Researcher: The target is a ribosomal subunit interface protein from the Parcubacteria group: MRVLIKTTNFSLTPALENLIQEKLVLPVEKLIAKIDEKTNIIFDIELAKTSQRHQKGRIWRAEAQLSLPGRKTPLRAEAVAESLRIAVDETKKEILREIKKYRHKN

The starting design is a 73-residue minibinder: SDEEDAELEEYLRRRRPAFARWYEEYRQGVDAAAASGSASPEQLETGRAILEDMLGWMAELPKTPDELREALR

Predicted starting complex, target first:
């Protein structure tokens, strides 16, 4: 699985990248391990601190997209939250749920 | 199985020190930026918010193979 991580309005340090690998990437990787053996799977992660406060105190955004074989569009999850941790954890929950649906139908 | 539990226990044994090391590395970076004056107040606020998030993730770390399986469900 190829993993791409982008951040906006804050720096992706090696320490933070390692945490994102543990908290978001590894759970996804475990669920798709059999699919990943023979296919080119791309996992795109975007993390942002927004400068717009249009949602009261919810300035952190996480988005995940997982490109899987047999699909024209990636599986997608996103969350906006008051902290990066909450945004990442909610995005993880959503993408794992979408992967489970994909596995059960394929 | 006993073999699977042993593998999960070894993973868990390594995971907490790794999180603690990553937290400390990040904290040292934020403290150095503050001491040198190289970071804006906004950048320092962002860095300290991320440190709080790292502490939250460390507090949620599973302690047993069963807790880890539950967390991955």
């Amino acid at each position: 699985m190829r993993v791409l991580i982008k951040t906006t309005n804050f720096s992706l340090t090696p320490a933070l990248e390692n945490l994102i690998q543990e908290k978001l990437v590894l759970p996804v990787e475990k669920l798709i391990a059999k699919i990943d053996e023979k296919t080119n799977i791309i996992f795109d992660i975007e993390l942002a601190k927004t400068s717009q406060r249009h949602q009261k105190g919810r300035i952190w955004r996480a988005e995940a997209q997982l490109s899987l074989p047999g699909r024209k569009t990636p599986l997608r999850a996103e969350a906006v939250a008051e902290s990066l941790r909450i945004a990442v954890d909610e995005t993880k929950k959503e993408i794992l749920r979408e992967i489970k649906k994909y596995r059960h139908k394929n | 199985s006993d073999e699977e539990d042993a593998e999960l226990e070894e993973y868990l044994r390594r995971r907490r020190p790794a999180f603690a090391r990553w937290y400390e590395e990040y904290r040292q970076g934020v403290d150095a930026a503050a001491a040198s004056g190289s970071a804006s107040p906004e950048q320092l606020e962002t860095g300290r918010a991320i440190l709080e998030d790292m502490l939250g993730w460390m507090a949620e770390l599973p302690k047993t193979p069963d807790e880890l399986r539950e967390a991955l469900r």

Where do they meet?

Modeller: Binder helix 1 lies along the target helix bearing L19, E22 and K23. Helix 2 covers target F10, L16 and W60 and reaches R85 and D89. All structures and binding effects here are predictions from computer-generated interfaces, not measurements.

Researcher: Take Y26L+E42K+L72K. Y26 in helix 1 rests on target T13 and A15; in helix 2, E42 grazes target K49 and L72 meets P27.

Modeller: By the model, this is far less likely to bind. Leucine keeps only target T13, K42 has no stable partner, and K72 approaches target K30. Lost packing and charge repulsion may both contribute.

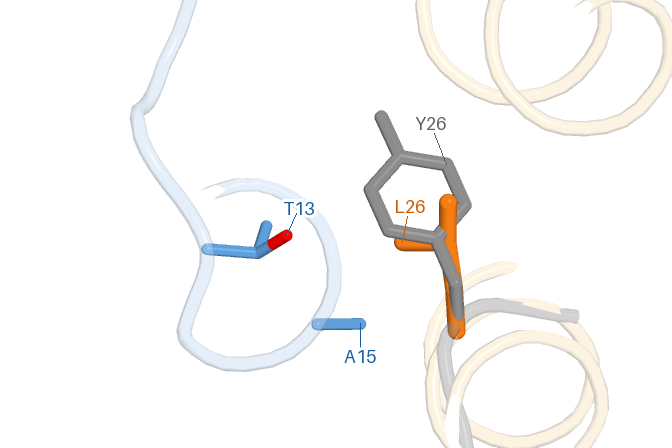
Y26L beside target T13 and A15, with the old side chain gray, the new orange and target residues blue. Throughout, dashed lines are the polar contacts of just the one model drawn; the description keeps to bonds found in a majority of the models.

Researcher: And R15A? This helix 1 arginine forms a salt bridge with target E22 and sits near K23.

Modeller: Predicted binding becomes more likely, making this the incumbent, the best design so far and the base for further substitutions. Alanine holds no lasting contact. Relieving repulsion from target K23 may outweigh losing the bridge.

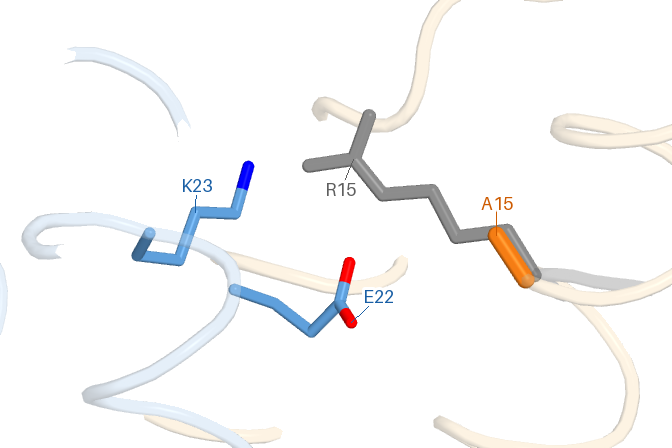
R15A beside target E22 and K23.

Researcher: What about Y11L+F19Q+W22Y+Y26F, all in helix 1? Y11 hydrogen-bonds to target E22 and touches L26; F19 and W22 meet target L19 and E22; Y26 touches target T13 and L16.

Modeller: The model finds it less likely to bind. Q19 and Y22 gain hydrogen bonds to target E22, but packing against target L26 and K23 disappears, perhaps costing more than those bonds repay.

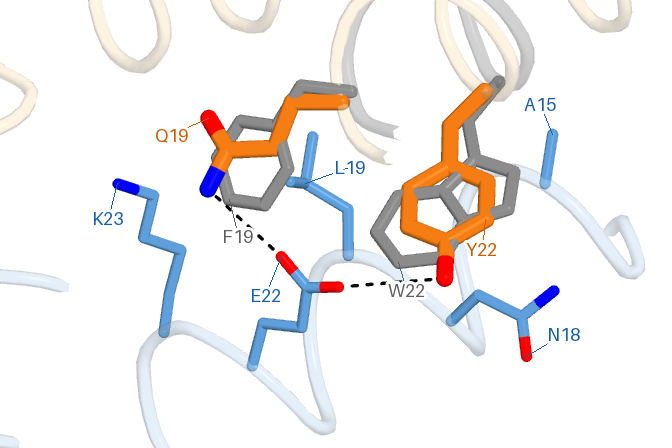
W22Y and F19Q near target N18, L19, E22 and K23.

Researcher: And Y11W+Y26W+E42A+E60D? The first three have the contacts already described; E60, in helix 2, pairs with target R85 near D89.

Modeller: Binding is predicted to be much less likely. All four positions keep their partners, so the contacts don't explain the drop.

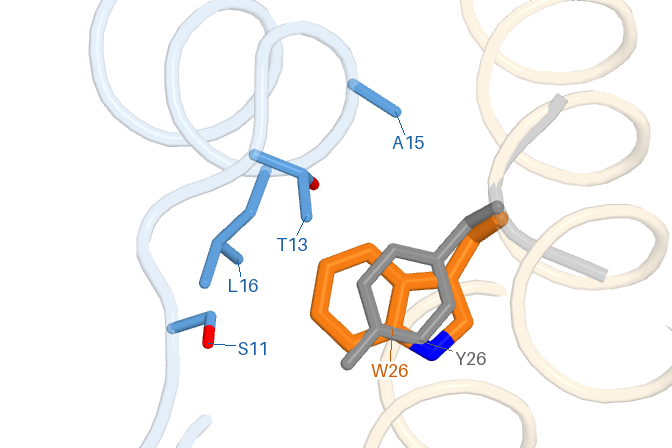
Y26W near target T13, A15 and L16.

Researcher: Consider E42H+T46E+I50M+W57E in helix 2. Near E42, T46 hydrogen-bonds to target K49. I50 sits against target F10, L16 and W60, while W57 spans target L19, K23, R85 and V88 and hydrogen-bonds to D89.

Modeller: It is far less likely to bind, and the model cannot place it reliably. Swapping a large ring for a negative charge near target D89 is a plausible cause, though nothing isolates it.

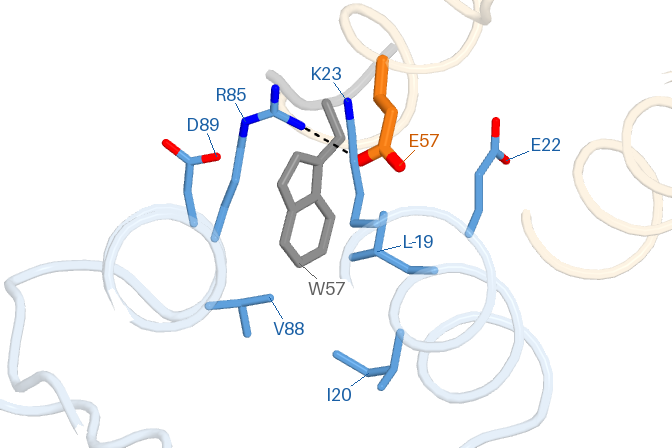
W57E among target L19, K23, R85, V88 and D89.

Researcher: What of K63R alone, at a helix 2 position without a regular target partner?

Modeller: The modelled chance of binding is about the same, so the incumbent stays. Arginine preserves the charge and likewise finds no partner.

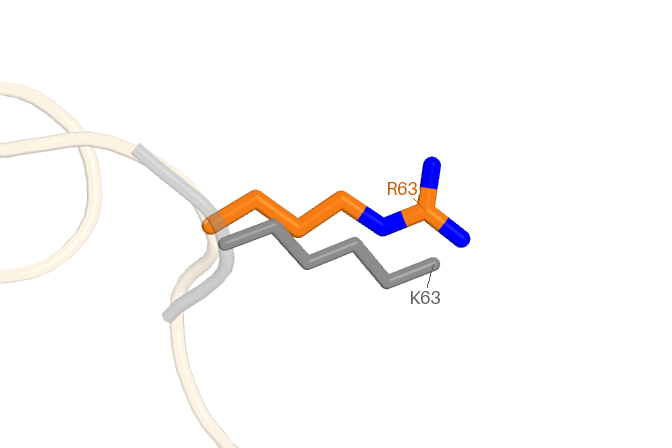
K63R, with no target residue close enough to draw.

Researcher: And E42Q+D53P+E60R? E42 skims target K49, D53 hydrogen-bonds to the backbone of target L84 and R85, and E60 pairs with that arginine.

Modeller: This step makes predicted binding far less likely, with no dependable placement. Proline cannot reproduce aspartate's hydrogen bonds and may distort helix 2, while R60 could repel target R85.

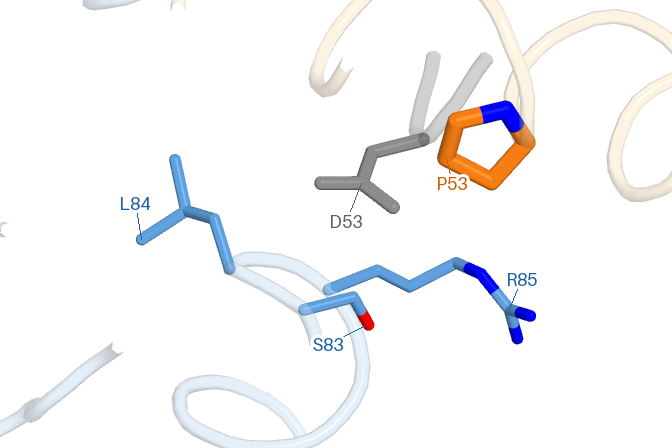
D53P overlaid on the earlier design's pose, beside target S83, L84 and R85.

Researcher: How about P17V+M58Q+T64D+A71L? P17 is in helix 1, the rest in helix 2, and none consistently touches the target.

Modeller: By the model it is more likely to bind, and all four join R15A in the incumbent. The new residues also lack stable contacts here, leaving the gain unexplained. Removing proline might steady helix 1.

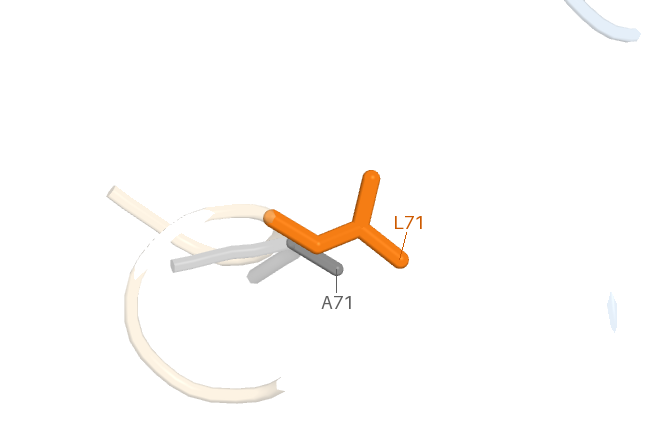
A71L, with no target residue near enough to show.

Researcher: And Y11Q+F19M+M54Y? Y11 contacts target E22 and L26, while F19 and helix 2's M54 both lean on target L19.

Modeller: The model makes binding much less likely and settles on no convincing arrangement. Losing two rings while enlarging residue 54 may spoil the fit along that target helix.

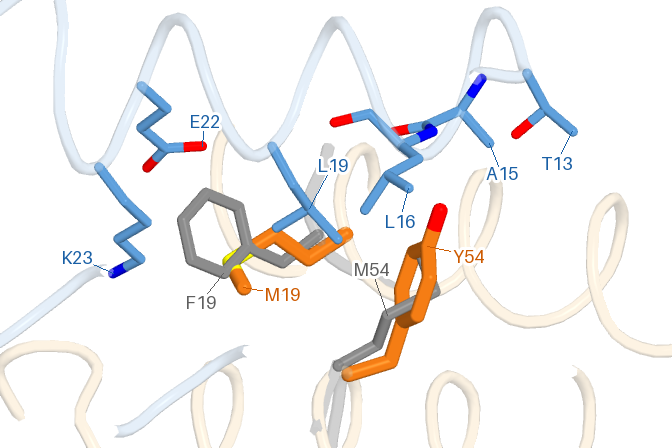
M54Y and F19M near target L16, L19, E22 and K23.

Researcher: What about T46Y+I50L+E60Q? T46 meets target K49 and W60, I50 contacts target F10, L16 and W60, and E60 bridges to target R85.

Modeller: Predicted binding is far less likely, and the pose is uncertain. Tyrosine may crowd the site, leucine's different branching may fit poorly, and glutamine cannot form a salt bridge.

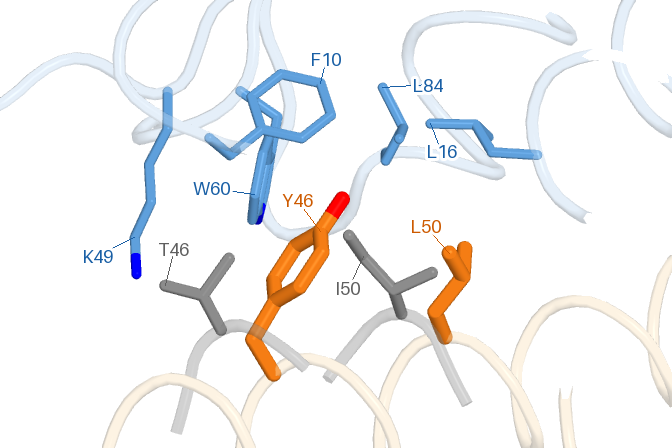
I50L and T46Y near target F10, L16, K49 and W60.

Researcher: And W57M alone? The tryptophan now touches target L19, I20, K23, R85 and V88, and hydrogen-bonds to D89.

Modeller: By the model, it is far less likely to bind. Methionine keeps much of the packing but loses target I20 and the D89 bond, and contacts gained elsewhere don't compensate. The site probably needs tryptophan's broad ring and NH donor, beyond mere hydrophobicity.

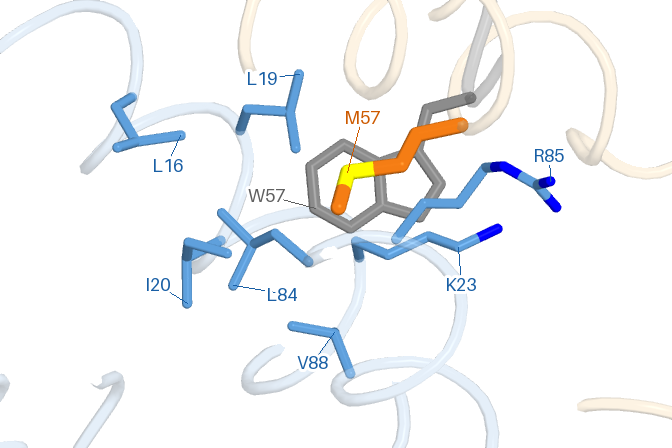
W57M among target L19, I20, K23, R85 and V88.

Researcher: Consider Y11R+Y26W+G56M+R73K. Y11 meets target E22 and L26, Y26 touches target T13, helix 2's G56 brushes target R85, and terminal R73 makes a backbone hydrogen bond with target K100.

Modeller: Binding comes out much less likely in the prediction. W26 adds target L16 and M56 rests against target R85, but R11 disengages and K73 only skims target K100. Those losses may matter, as may tryptophan's bulk at 26.

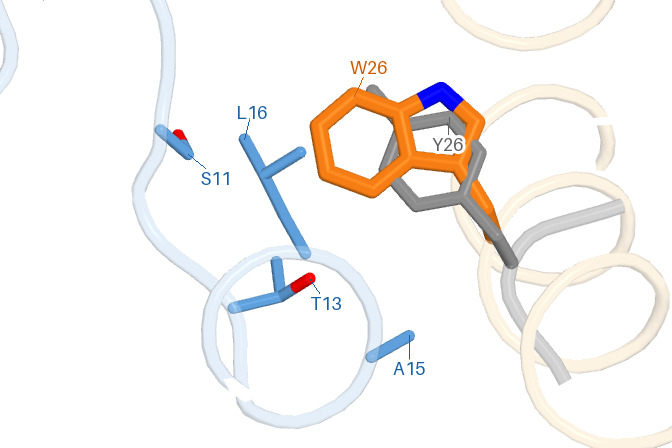
Y26W beside target S11, T13, A15 and L16.

Researcher: And F19K+Y26I+E60R+R73H? F19 covers target L19, E22 and K23; the others contact target T13, R85 and K100, respectively.

Modeller: It is far less likely to bind by the model, which finds no trustworthy pose. New positive charges could repel target K23 and R85, and two aromatic surfaces are gone.

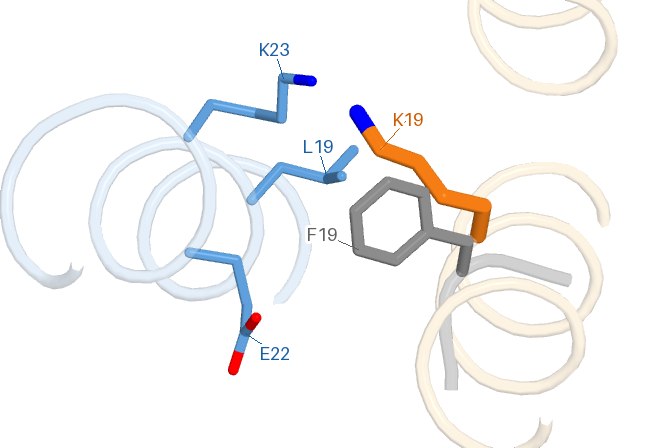
F19K overlaid on the earlier design's pose, near target L19, E22 and K23.

Researcher: What about Y11L+K63R+P65Y? Y11 hydrogen-bonds to target E22 and touches L26; K63 and P65, in helix 2, have no stable partners.

Modeller: The model finds this more likely to bind, and all three enter the incumbent. L11 only grazes target K30, but Y65 takes over both of Y11's contacts, and binder E7 gains a salt bridge with target K30. Relocating the tyrosine while removing a helical proline may explain the gain, though neither is isolated.

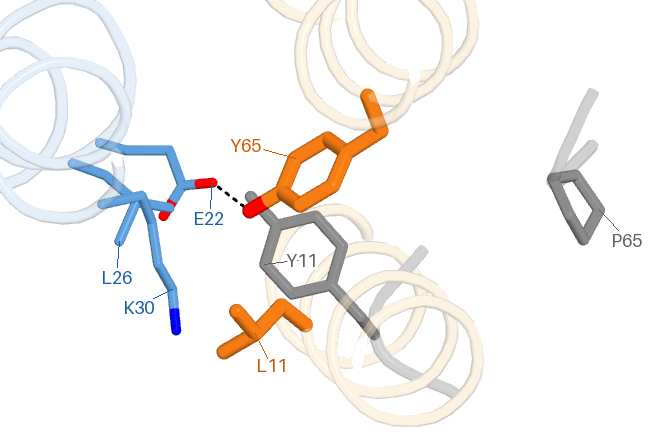
Y11L and P65Y near target E22, L26 and K30.

Researcher: And W22Y alone? W22 lies against target A15, N18 and L19.

Modeller: Predicted binding is about equally likely, so the incumbent keeps tryptophan. Tyrosine covers the same residues, suggesting either ring serves.

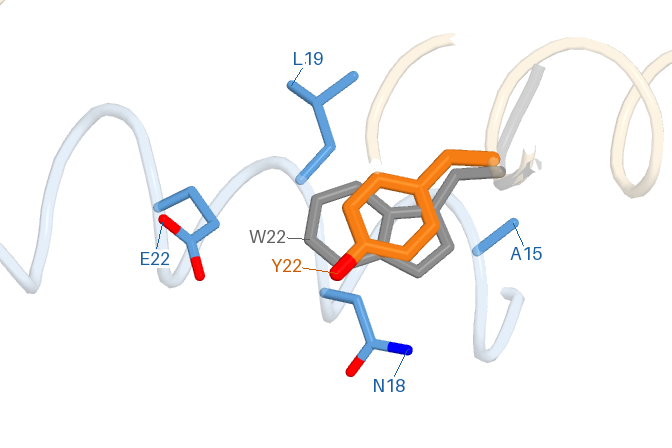
W22Y beside target A15, N18, L19 and E22.

Researcher: How about D53Q+E60K+L71F? D53 holds the target backbone at L84 and R85, E60 pairs with target R85, and L71 now nestles against target L31, L96 and K100.

Modeller: By the model, binding is far less likely, with no reliable placement. Glutamine may overshoot the backbone site, lysine may repel target R85, and phenylalanine may be too bulky.

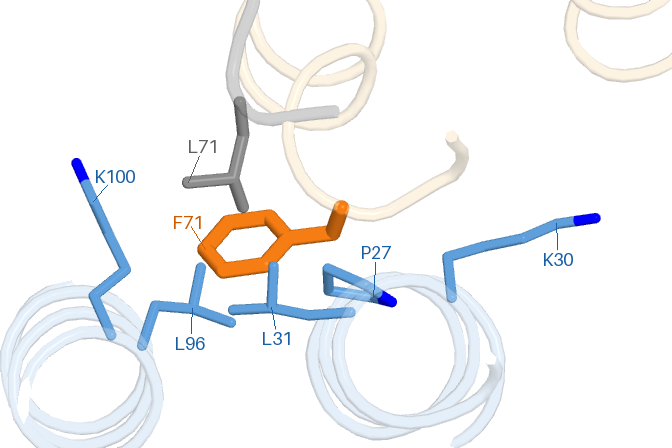
L71F overlaid on the earlier design's pose, near target L31, L96 and K100.

Researcher: Which design is best overall?

Modeller: It carries Y11L+R15A+P17V+M58Q+K63R+T64D+P65Y+A71L, has a confidently modelled interface, and is predicted to be far more likely to bind than the start: SDEEDAELEELLRRARVAFARWYEEYRQGVDAAAASGSASPEQLETGRAILEDMLGWQAELPRDYDELRELLR

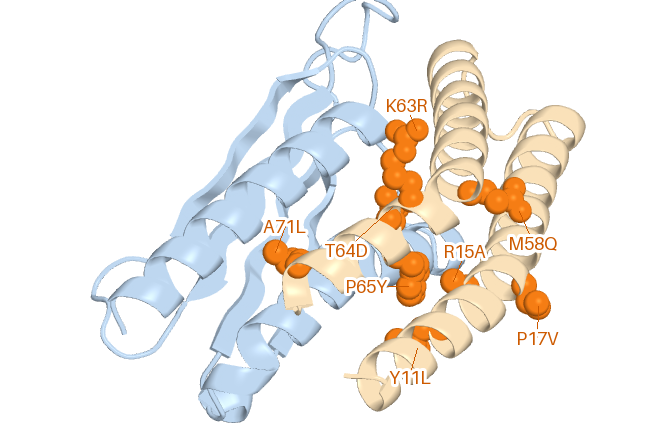
The final complex, target pale blue and binder pale orange, with side chains differing from the start as orange spheres.

Researcher: What does this target want from a binder?

Modeller: The predictions most clearly favor tryptophan at binder position 57, filling the space between target L19 and V88 and bonding to D89. They prefer alanine to arginine at 15 and accept tryptophan or tyrosine at 22.

Other preferences are inferred from combined substitutions and the final interface. Helix 1 offers aromatic F19 and Y26. Helix 2 supplies compact, polar T46 for target K49, hydrophobic I50 and M54, and Y65 for target E22 and L26. Its leucines at 68, 71 and 72 cover the patch around target P27 and L31. Acidic side chains suit the rest: D53 for the target backbone at L84 and R85, E60 for target R85, and D64 for target K23 and K92.

The predictions argue against shrinking W57 and, less directly, against proline at 53, stripping the rings from 19 and 26, tryptophan at 26, and positive charges facing target K23, K30 or R85.